Engineer: Which surface does this nanobody cover on its target, serine/arginine repetitive matrix protein 1 from Mycobacteroides?

The target sequence is MTTLDLFRAAVEARDVSALEPLFIEDARFYSPMKFSAFVGRPVVLKVFGVLLTQVFEDFRYVGELAGTAETAGGNSVESHLMVFRATVGDKQVHGIDLVQLDEAGLIQEFTVMLRPRSALDAAAQKVAAGLVAEGLLPASALAF

The starting binder is EVQLVESGGGLVQAGGSLRLSCVASGITISGNILAWYRQPPGNERDWVATISPKGGRSADSVKGRFTVSRDNAKNTLYLQMNSLEPEDTATYYCWDANNRIWGQGTLVTVSS

Here is the predicted structure of the unmutated complex.
Amino acid sequence: MTTLDLFRAAVEARDVSALEPLFIEDARFYSPMKFSAFVGRPVVLKVFGVLLTQVFEDFRYVGELAGTAETAGGNSVESHLMVFRATVGDKQVHGIDLVQLDEAGLIQEFTVMLRPRSALDAAAQKVAAGLVAEGLLPASALAF
Amino acid sequence: EVQLVESGGGLVQAGGSLRLSCVASGITISGNILAWYRQPPGNERDWVATISPKGGRSADSVKGRFTVSRDNAKNTLYLQMNSLEPEDTATYYCWDANNRIWGQGTLVTVSS
């Protein structure tokens, strides 16, 4: 099984610890809510924990496209678009995860994009609450 | 029986080197994603290195000193540890991500 196969299996099992060896230590996670990344495997795994247990319901991947794309730093790398479906509360979510691998086949960048805006707003509220609870955001981040 | 068995641990002086081996039986590790972890005395298990068919990556704390490799013909994963420091003292475990199995561990003690 490839890195993407193992990643998909870990997400389906909600097994955040199984994600750990798939990421490089300084991996970057780009949320649809802010431009700057969450940096570092410990932080990235906490973000996945919040997403998988507190934000998305009925989460499933429904397709994958593979190719080459630049990282945020401009390096052209093996890249996978993982198409997903989920709900947040009563809102349906259409999303894609851009998963970008380093030369060792490990995840170096992970970028989440989703629609529509109402679902994004609902997800953002739950993400912020979860990250405050994890100590990754100050309580002031729950403001408006 | 399916198992991973680590060996090569022991007592070594600071600045020394060791090579750890992880031999798989009952499964084939070729094409798998494999990792080394370590558990210092009284602490949680920490990631050390991961290797895929395309190559390996090591934790920043051991970068330049530890190298992960594999020999598919021998069904064996290796960790070459150079310039060992007392902080490297731990029980070292191998992990096969594809089969979701741990080895039993091998103790490395680095004396000053």

Analyst: It covers a hydrophobic patch, formed by the target's Leu6, Pro21, Leu22 and Leu106, and the acidic residues around it. The structures and binding outcomes here are all computed predictions, not measurements. Numbering runs sequentially along each chain, without an antibody scheme.

The binder's CDR2 sits against the target loop containing Ala104, with Lys54 and Arg57 forming salt bridges to the target's Glu78 and Asp102. Ile33 in CDR1 and Asn98 in CDR3 rest on target Leu6, while framework residues Tyr37 and Trp47 meet target Glu20 and Glu25, respectively.

Engineer: Would the binder bind better or worse after changing serine 52 to threonine?

Analyst: Better, by prediction, and the replacement is kept. This CDR2 serine hydrogen bonds to the backbone of target Ala104. Threonine preserves that bond and also packs against target Leu106. Its extra methyl group probably supplies hydrophobic contact while the hydroxyl goes on doing the same job.

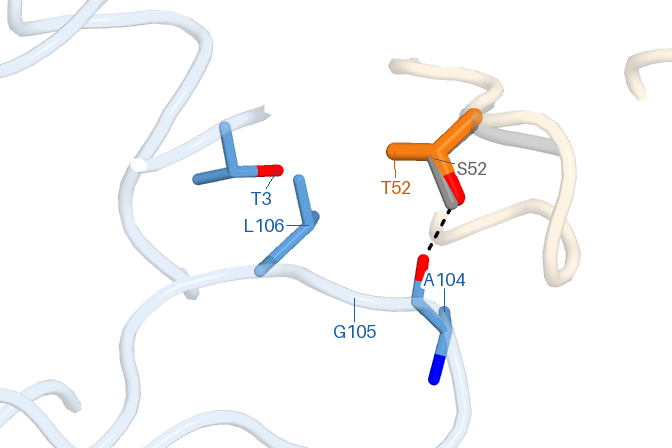
Serine 52 to threonine, with the old side chain gray, the new one orange, and target Thr3, Ala104, Gly105 and Leu106 blue. Throughout, dashed lines are the polar contacts of just the one model drawn; some don't hold up in repeat predictions, and the text doesn't count them.

Engineer: What happens to binding if we go from threonine 52 to isoleucine?

Analyst: Predicted binding gets far weaker, so threonine stays. The variant has no reliable placement on the target. Isoleucine is branched like threonine, but it is larger and has no hydroxyl to offer the backbone of target Ala104, which may explain the loss.

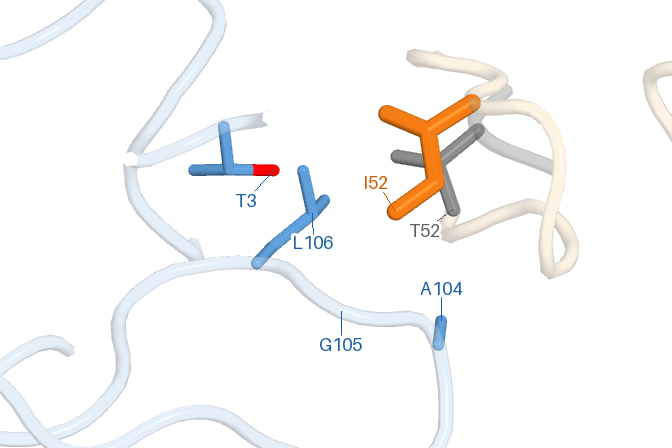
Threonine 52 to isoleucine, with target Thr3, Ala104, Gly105 and Leu106.

Engineer: Does changing glycine 55 to leucine, together with glycine 56 to serine, help or hurt?

Analyst: It hurts badly in the prediction, and neither is kept. Both CDR2 glycines only graze target Ala104, and without them the binding arrangement becomes uncertain. Glycine permits backbone bends that other residues resist, so the loop's shape may suffer, but this trial cannot assign blame to either replacement.

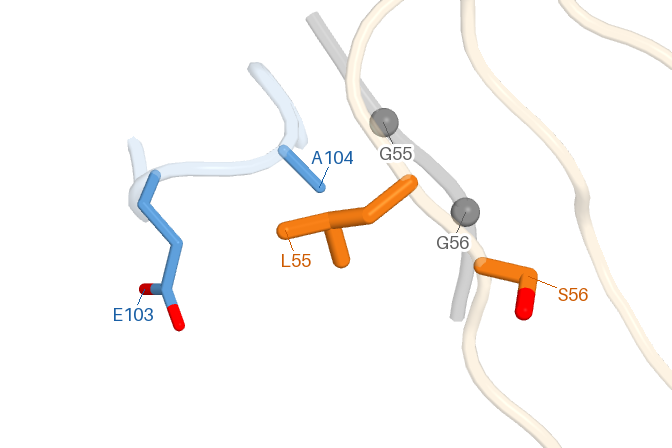
Glycine 55 to leucine and glycine 56 to serine, with target Glu103 and Ala104.

Engineer: With threonine 52 to tyrosine, is binding tightened or loosened?

Analyst: Greatly loosened, by the look of the prediction, so threonine remains. The binder shifts to a different pose. In place of threonine's contacts with target Ala104 and Leu106, tyrosine lies against target Met1, Thr2 and Thr3, and hydrogen bonds to Thr3 and the Gly105 backbone. The ring probably cannot fit the original space, and its new contacts do not compensate.

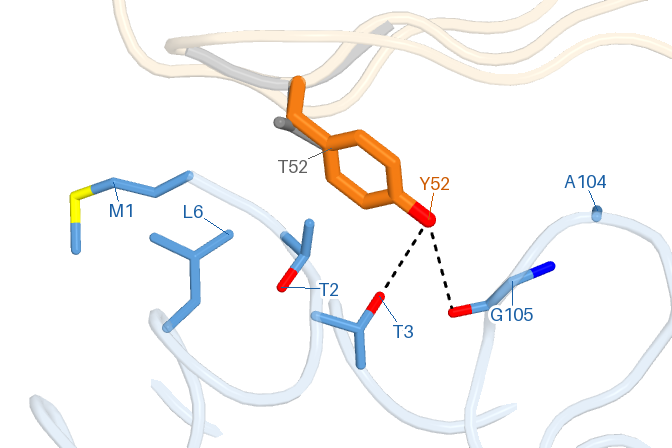
Threonine 52 to tyrosine, with the old binder laid onto the new pose and target Met1, Thr2, Thr3, Leu6, Ala104 and Gly105 drawn.

Engineer: How is the thermodynamic favorability of binding affected by glycine 55 to valine?

Analyst: It is predicted to drop sharply, and glycine stays. The faint contact with target Ala104 gives way to a complex too uncertain to interpret. Since this replacement comes alone, position 55 evidently matters despite hardly meeting the target, perhaps through the backbone shape that glycine allows.

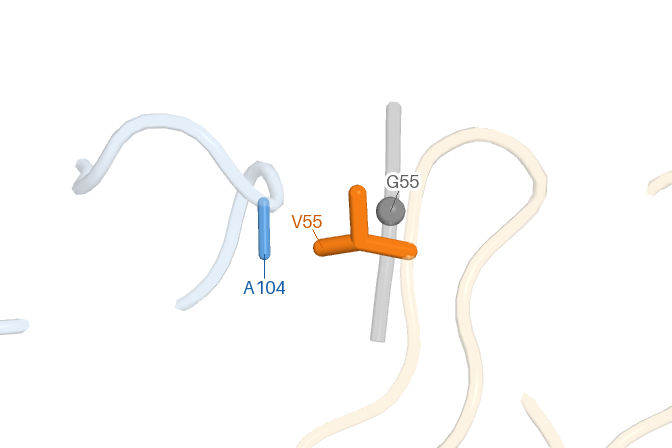
Glycine 55 to valine, with target Ala104.

Engineer: Would binding be better or worse after arginine 57 to phenylalanine?

Analyst: Far worse, as modelled, so arginine is retained. It lies along target Ile24, Ala104 and Leu106 and pairs with Asp102, whereas the variant finds no convincing position. Phenylalanine offers hydrophobic surface, but lacks the flexibility and positive charge that seem to suit this partly acidic site.

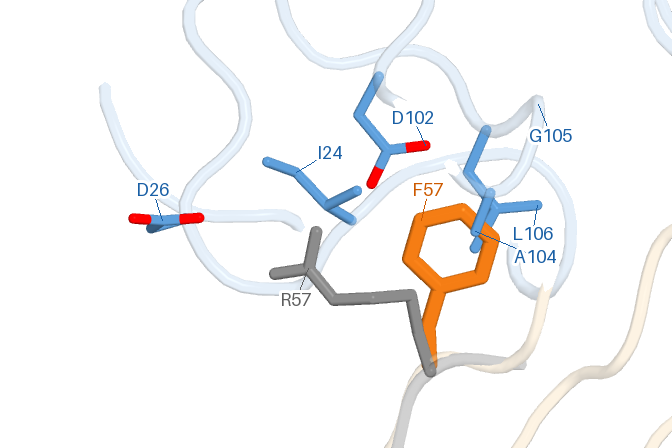
Arginine 57 to phenylalanine, laid onto the earlier design's pose, with target Ile24, Asp26, Asp102, Ala104, Gly105 and Leu106.

Engineer: Does pairing glycine 31 to asparagine with lysine 54 to arginine help or hurt?

Analyst: It helps predicted binding, and both enter the best design so far. In CDR1, Gly31 brushes target Met1, while asparagine has no consistent partner. In CDR2, arginine keeps lysine's salt bridge to target Glu78 and its contact with Ala104. Elsewhere, binder Thr50 gains packing against target Pro21, and binder Tyr37 loses its hydrogen bond to target Glu20. These contacts do not clearly explain the gain, and neither replacement can take sole credit.

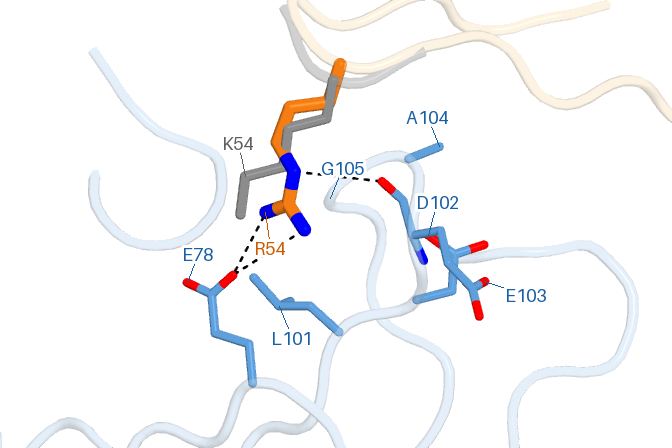
Lysine 54 to arginine, with target Glu78 and Leu101 through Gly105.

Engineer: What happens if we change glycine 55 to serine?

Analyst: Computed binding weakens greatly, so glycine stays. Serine only skims target Glu103 and Ala104. Binder Tyr37 regains its bond to target Glu20, but binder Asp60 loses its packing against target Glu25, and binder Asn98 its bond to the target's Met1 backbone. When even a small side chain fares this poorly, a backbone requirement for glycine becomes more plausible.

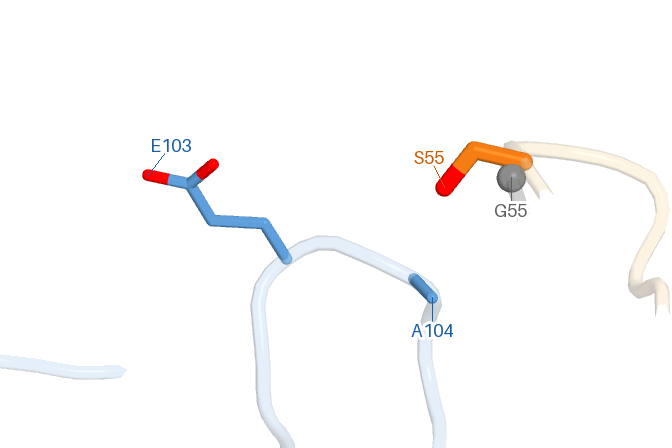
Glycine 55 to serine, with target Glu103 and Ala104.

Engineer: With threonine 52 to phenylalanine, does binding tighten or loosen?

Analyst: It is expected to loosen severely, and the replacement is dropped. No dependable pose emerges. Phenylalanine cannot make threonine's side-chain hydrogen bond to target Ala104, and its ring is probably too bulky for the space beside target Leu106.

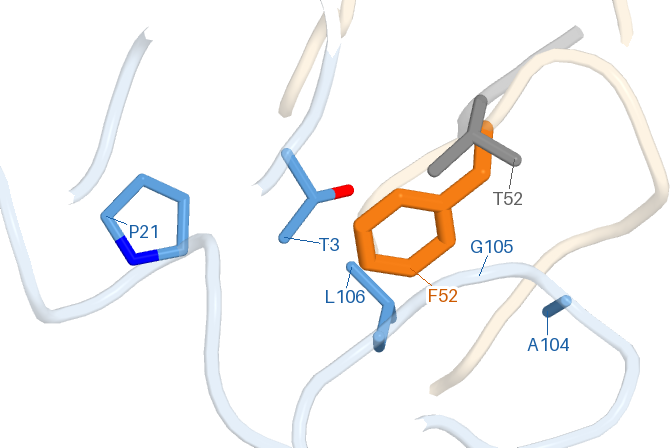
Threonine 52 to phenylalanine, laid onto the earlier design's pose, with target Thr3, Pro21, Ala104, Gly105 and Leu106.

Engineer: How does arginine 57 to isoleucine affect the favorability of binding?

Analyst: It falls steeply in the prediction, so arginine remains. Isoleucine still touches target Ile24 and Leu106, but gives up the Ala104 contact and the salt bridges that arginine now makes with both Asp102 and Glu103. A restored bond from binder Tyr37 to target Glu20 is not enough. Taken with phenylalanine, this suggests that hydrophobic contact cannot substitute for the charge.

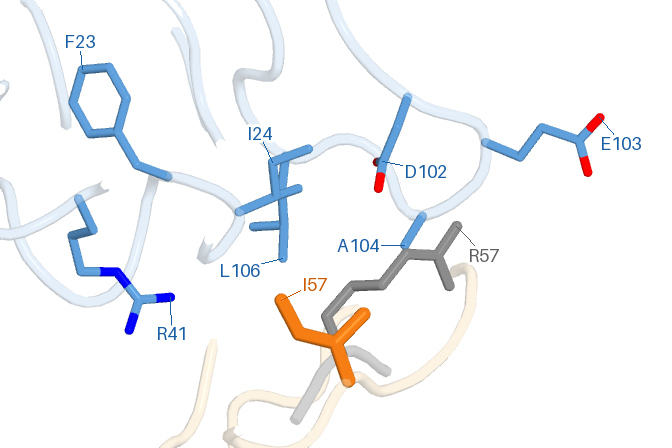
Arginine 57 to isoleucine, with target residues including Ile24, Asp102, Glu103, Ala104 and Leu106.

Engineer: Would the binder do better or worse after glycine 56 to tryptophan?

Analyst: Better, according to the prediction, and tryptophan is carried forward. Like the glycine, it makes only glancing contact with target Ala104, so the contacts leave the gain unexplained. Position 56 does accept a large side chain, which shows that neighboring glycines need not share the same constraints.

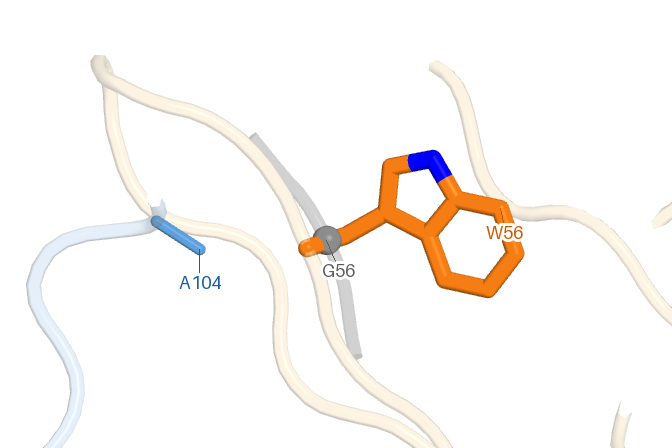
Glycine 56 to tryptophan, with target Ala104.

Engineer: What happens to binding with alanine 35 to leucine?

Analyst: It is predicted to weaken, so alanine stays. This CDR1 position goes from scarcely reaching target Pro21 to packing against it, and binder Ala97 gains contact there too. However, binder Thr50 loses both its packing and its hydrogen bond with that proline, and binder Arg57 comes off target Leu106. The larger side chain seems to gain its contact at its neighbors' expense.

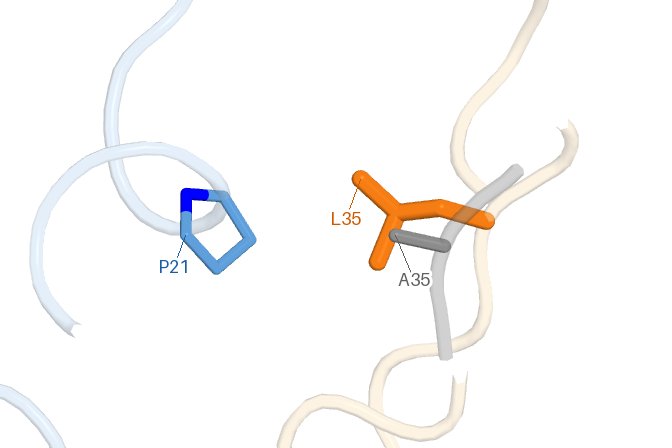
Alanine 35 to leucine, with target Pro21.

Engineer: On the best design so far, does threonine 52 to tyrosine help or hurt?

Analyst: It again hurts predicted binding badly and is discarded. Threonine holds target Ala104 and Leu106, while this time the tyrosine variant cannot be placed with confidence. The replacements adopted since the earlier trial apparently make no room for a ring, even one bearing a hydroxyl.

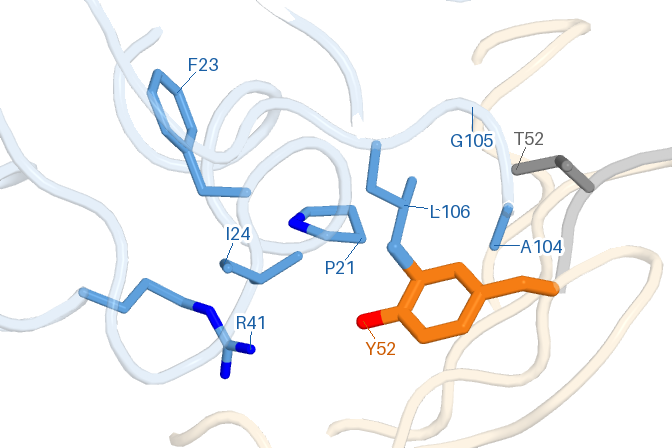
Threonine 52 to tyrosine, with target residues including Pro21, Phe23, Ile24, Ala104 and Leu106.

Engineer: With alanine 97 to proline, is binding tightened or loosened?

Analyst: Seemingly neither, as modelled, and alanine is retained. This CDR3 alanine lightly touches target Leu6, whereas proline rests on target Ala18 and Pro21. Binder Tyr37 bonds to target Glu20, and binder Trp47 reaches target Pro21, while binder Asn98 trades its hydrogen bond to target Met1 for packing. The added contacts bring no clear benefit.

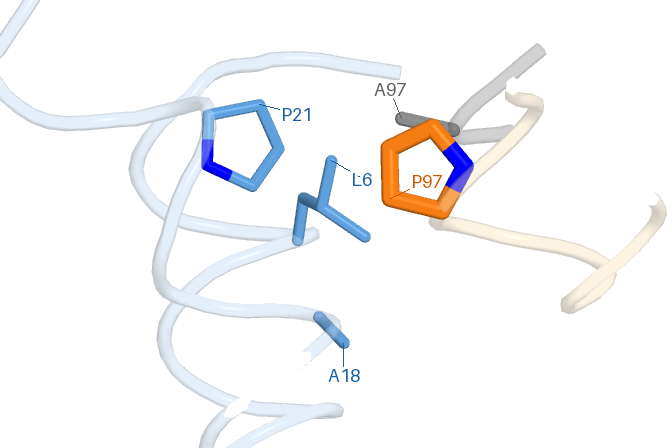
Alanine 97 to proline, with target Leu6, Ala18 and Pro21.

Engineer: How is the favorability of binding affected by serine 58 to threonine?

Analyst: It is essentially unaffected in the prediction, so serine stays. Either residue in this CDR2 position just grazes target Glu25. Binder Trp47 gains contact with target Pro21 as binder Arg57 loses contact with target Ile24. The added methyl appears to have little to rest against.

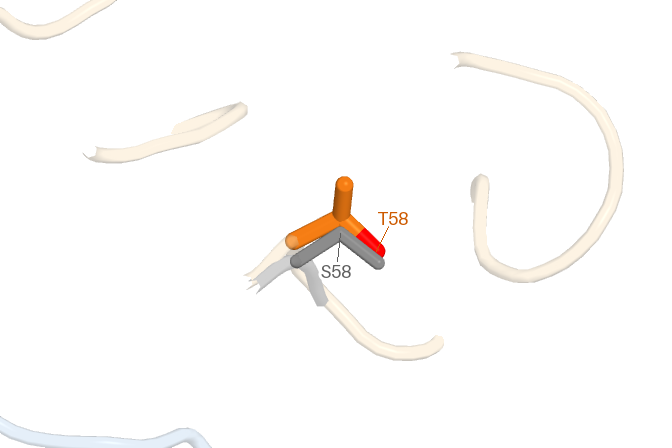
Serine 58 to threonine, with no target residue close enough to be drawn.

Engineer: Would binding be better or worse after arginine 54 to lysine?

Analyst: Neither, it is predicted to be similar, and arginine stays. Lysine keeps the salt bridge to target Glu78 and the Ala104 contact, while losing arginine's hydrogen bond to the target's Asp102 backbone and its contact with Gly105. Those extras seem dispensable, which cautions against crediting arginine alone for the earlier paired gain.

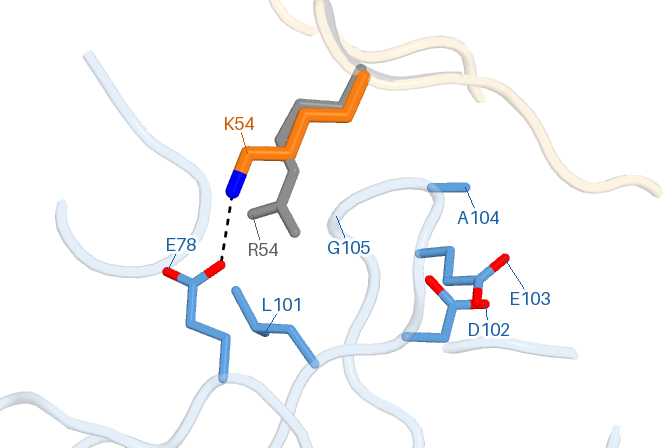
Arginine 54 to lysine, with target Glu78 and Leu101 through Gly105.

Engineer: Which design comes out best overall?

Analyst: The one combining glycine 31 to asparagine, serine 52 to threonine, lysine 54 to arginine and glycine 56 to tryptophan. Its predicted binding is far better than the starting design's, and its interface is modelled with confidence.

Its sequence is EVQLVESGGGLVQAGGSLRLSCVASGITISNNILAWYRQPPGNERDWVATITPRGWRSADSVKGRFTVSRDNAKNTLYLQMNSLEPEDTATYYCWDANNRIWGQGTLVTVSS

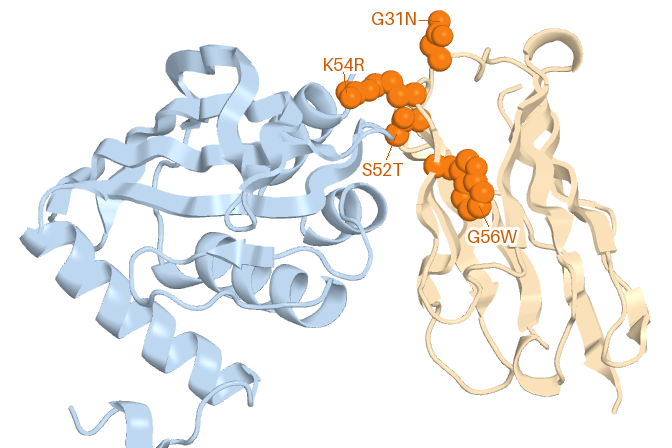
The whole final complex, with the target pale blue, the binder pale orange, and side chains that differ from the start as orange spheres.

Engineer: So what does this target want from a binder?

Analyst: The predictions favor a CDR2 fitted closely to the target's Ala104 loop. Binder position 52 does best with a small hydroxyl-bearing residue, particularly threonine, which also reaches target Leu106. Position 57 favors arginine, spanning hydrophobic surface to meet target Asp102 and Glu103. Position 54 takes either lysine or arginine opposite target Glu78. Glycine is preferred at 55 and tryptophan at 56, though neither makes much contact, and the contribution of Asn31 remains unresolved.

Around that loop, the binder's Ile33, Trp47, Thr50 and Asn98 supply packing, while its Arg45 and Arg100 pair with target Glu20 and Asp15, although no trial tests these positions. The predictions argue against isoleucine or aromatic rings at 52, replacing glycine at 55, hydrophobic substitutes at 57, and leucine at 35, where a new contact appears to displace existing ones.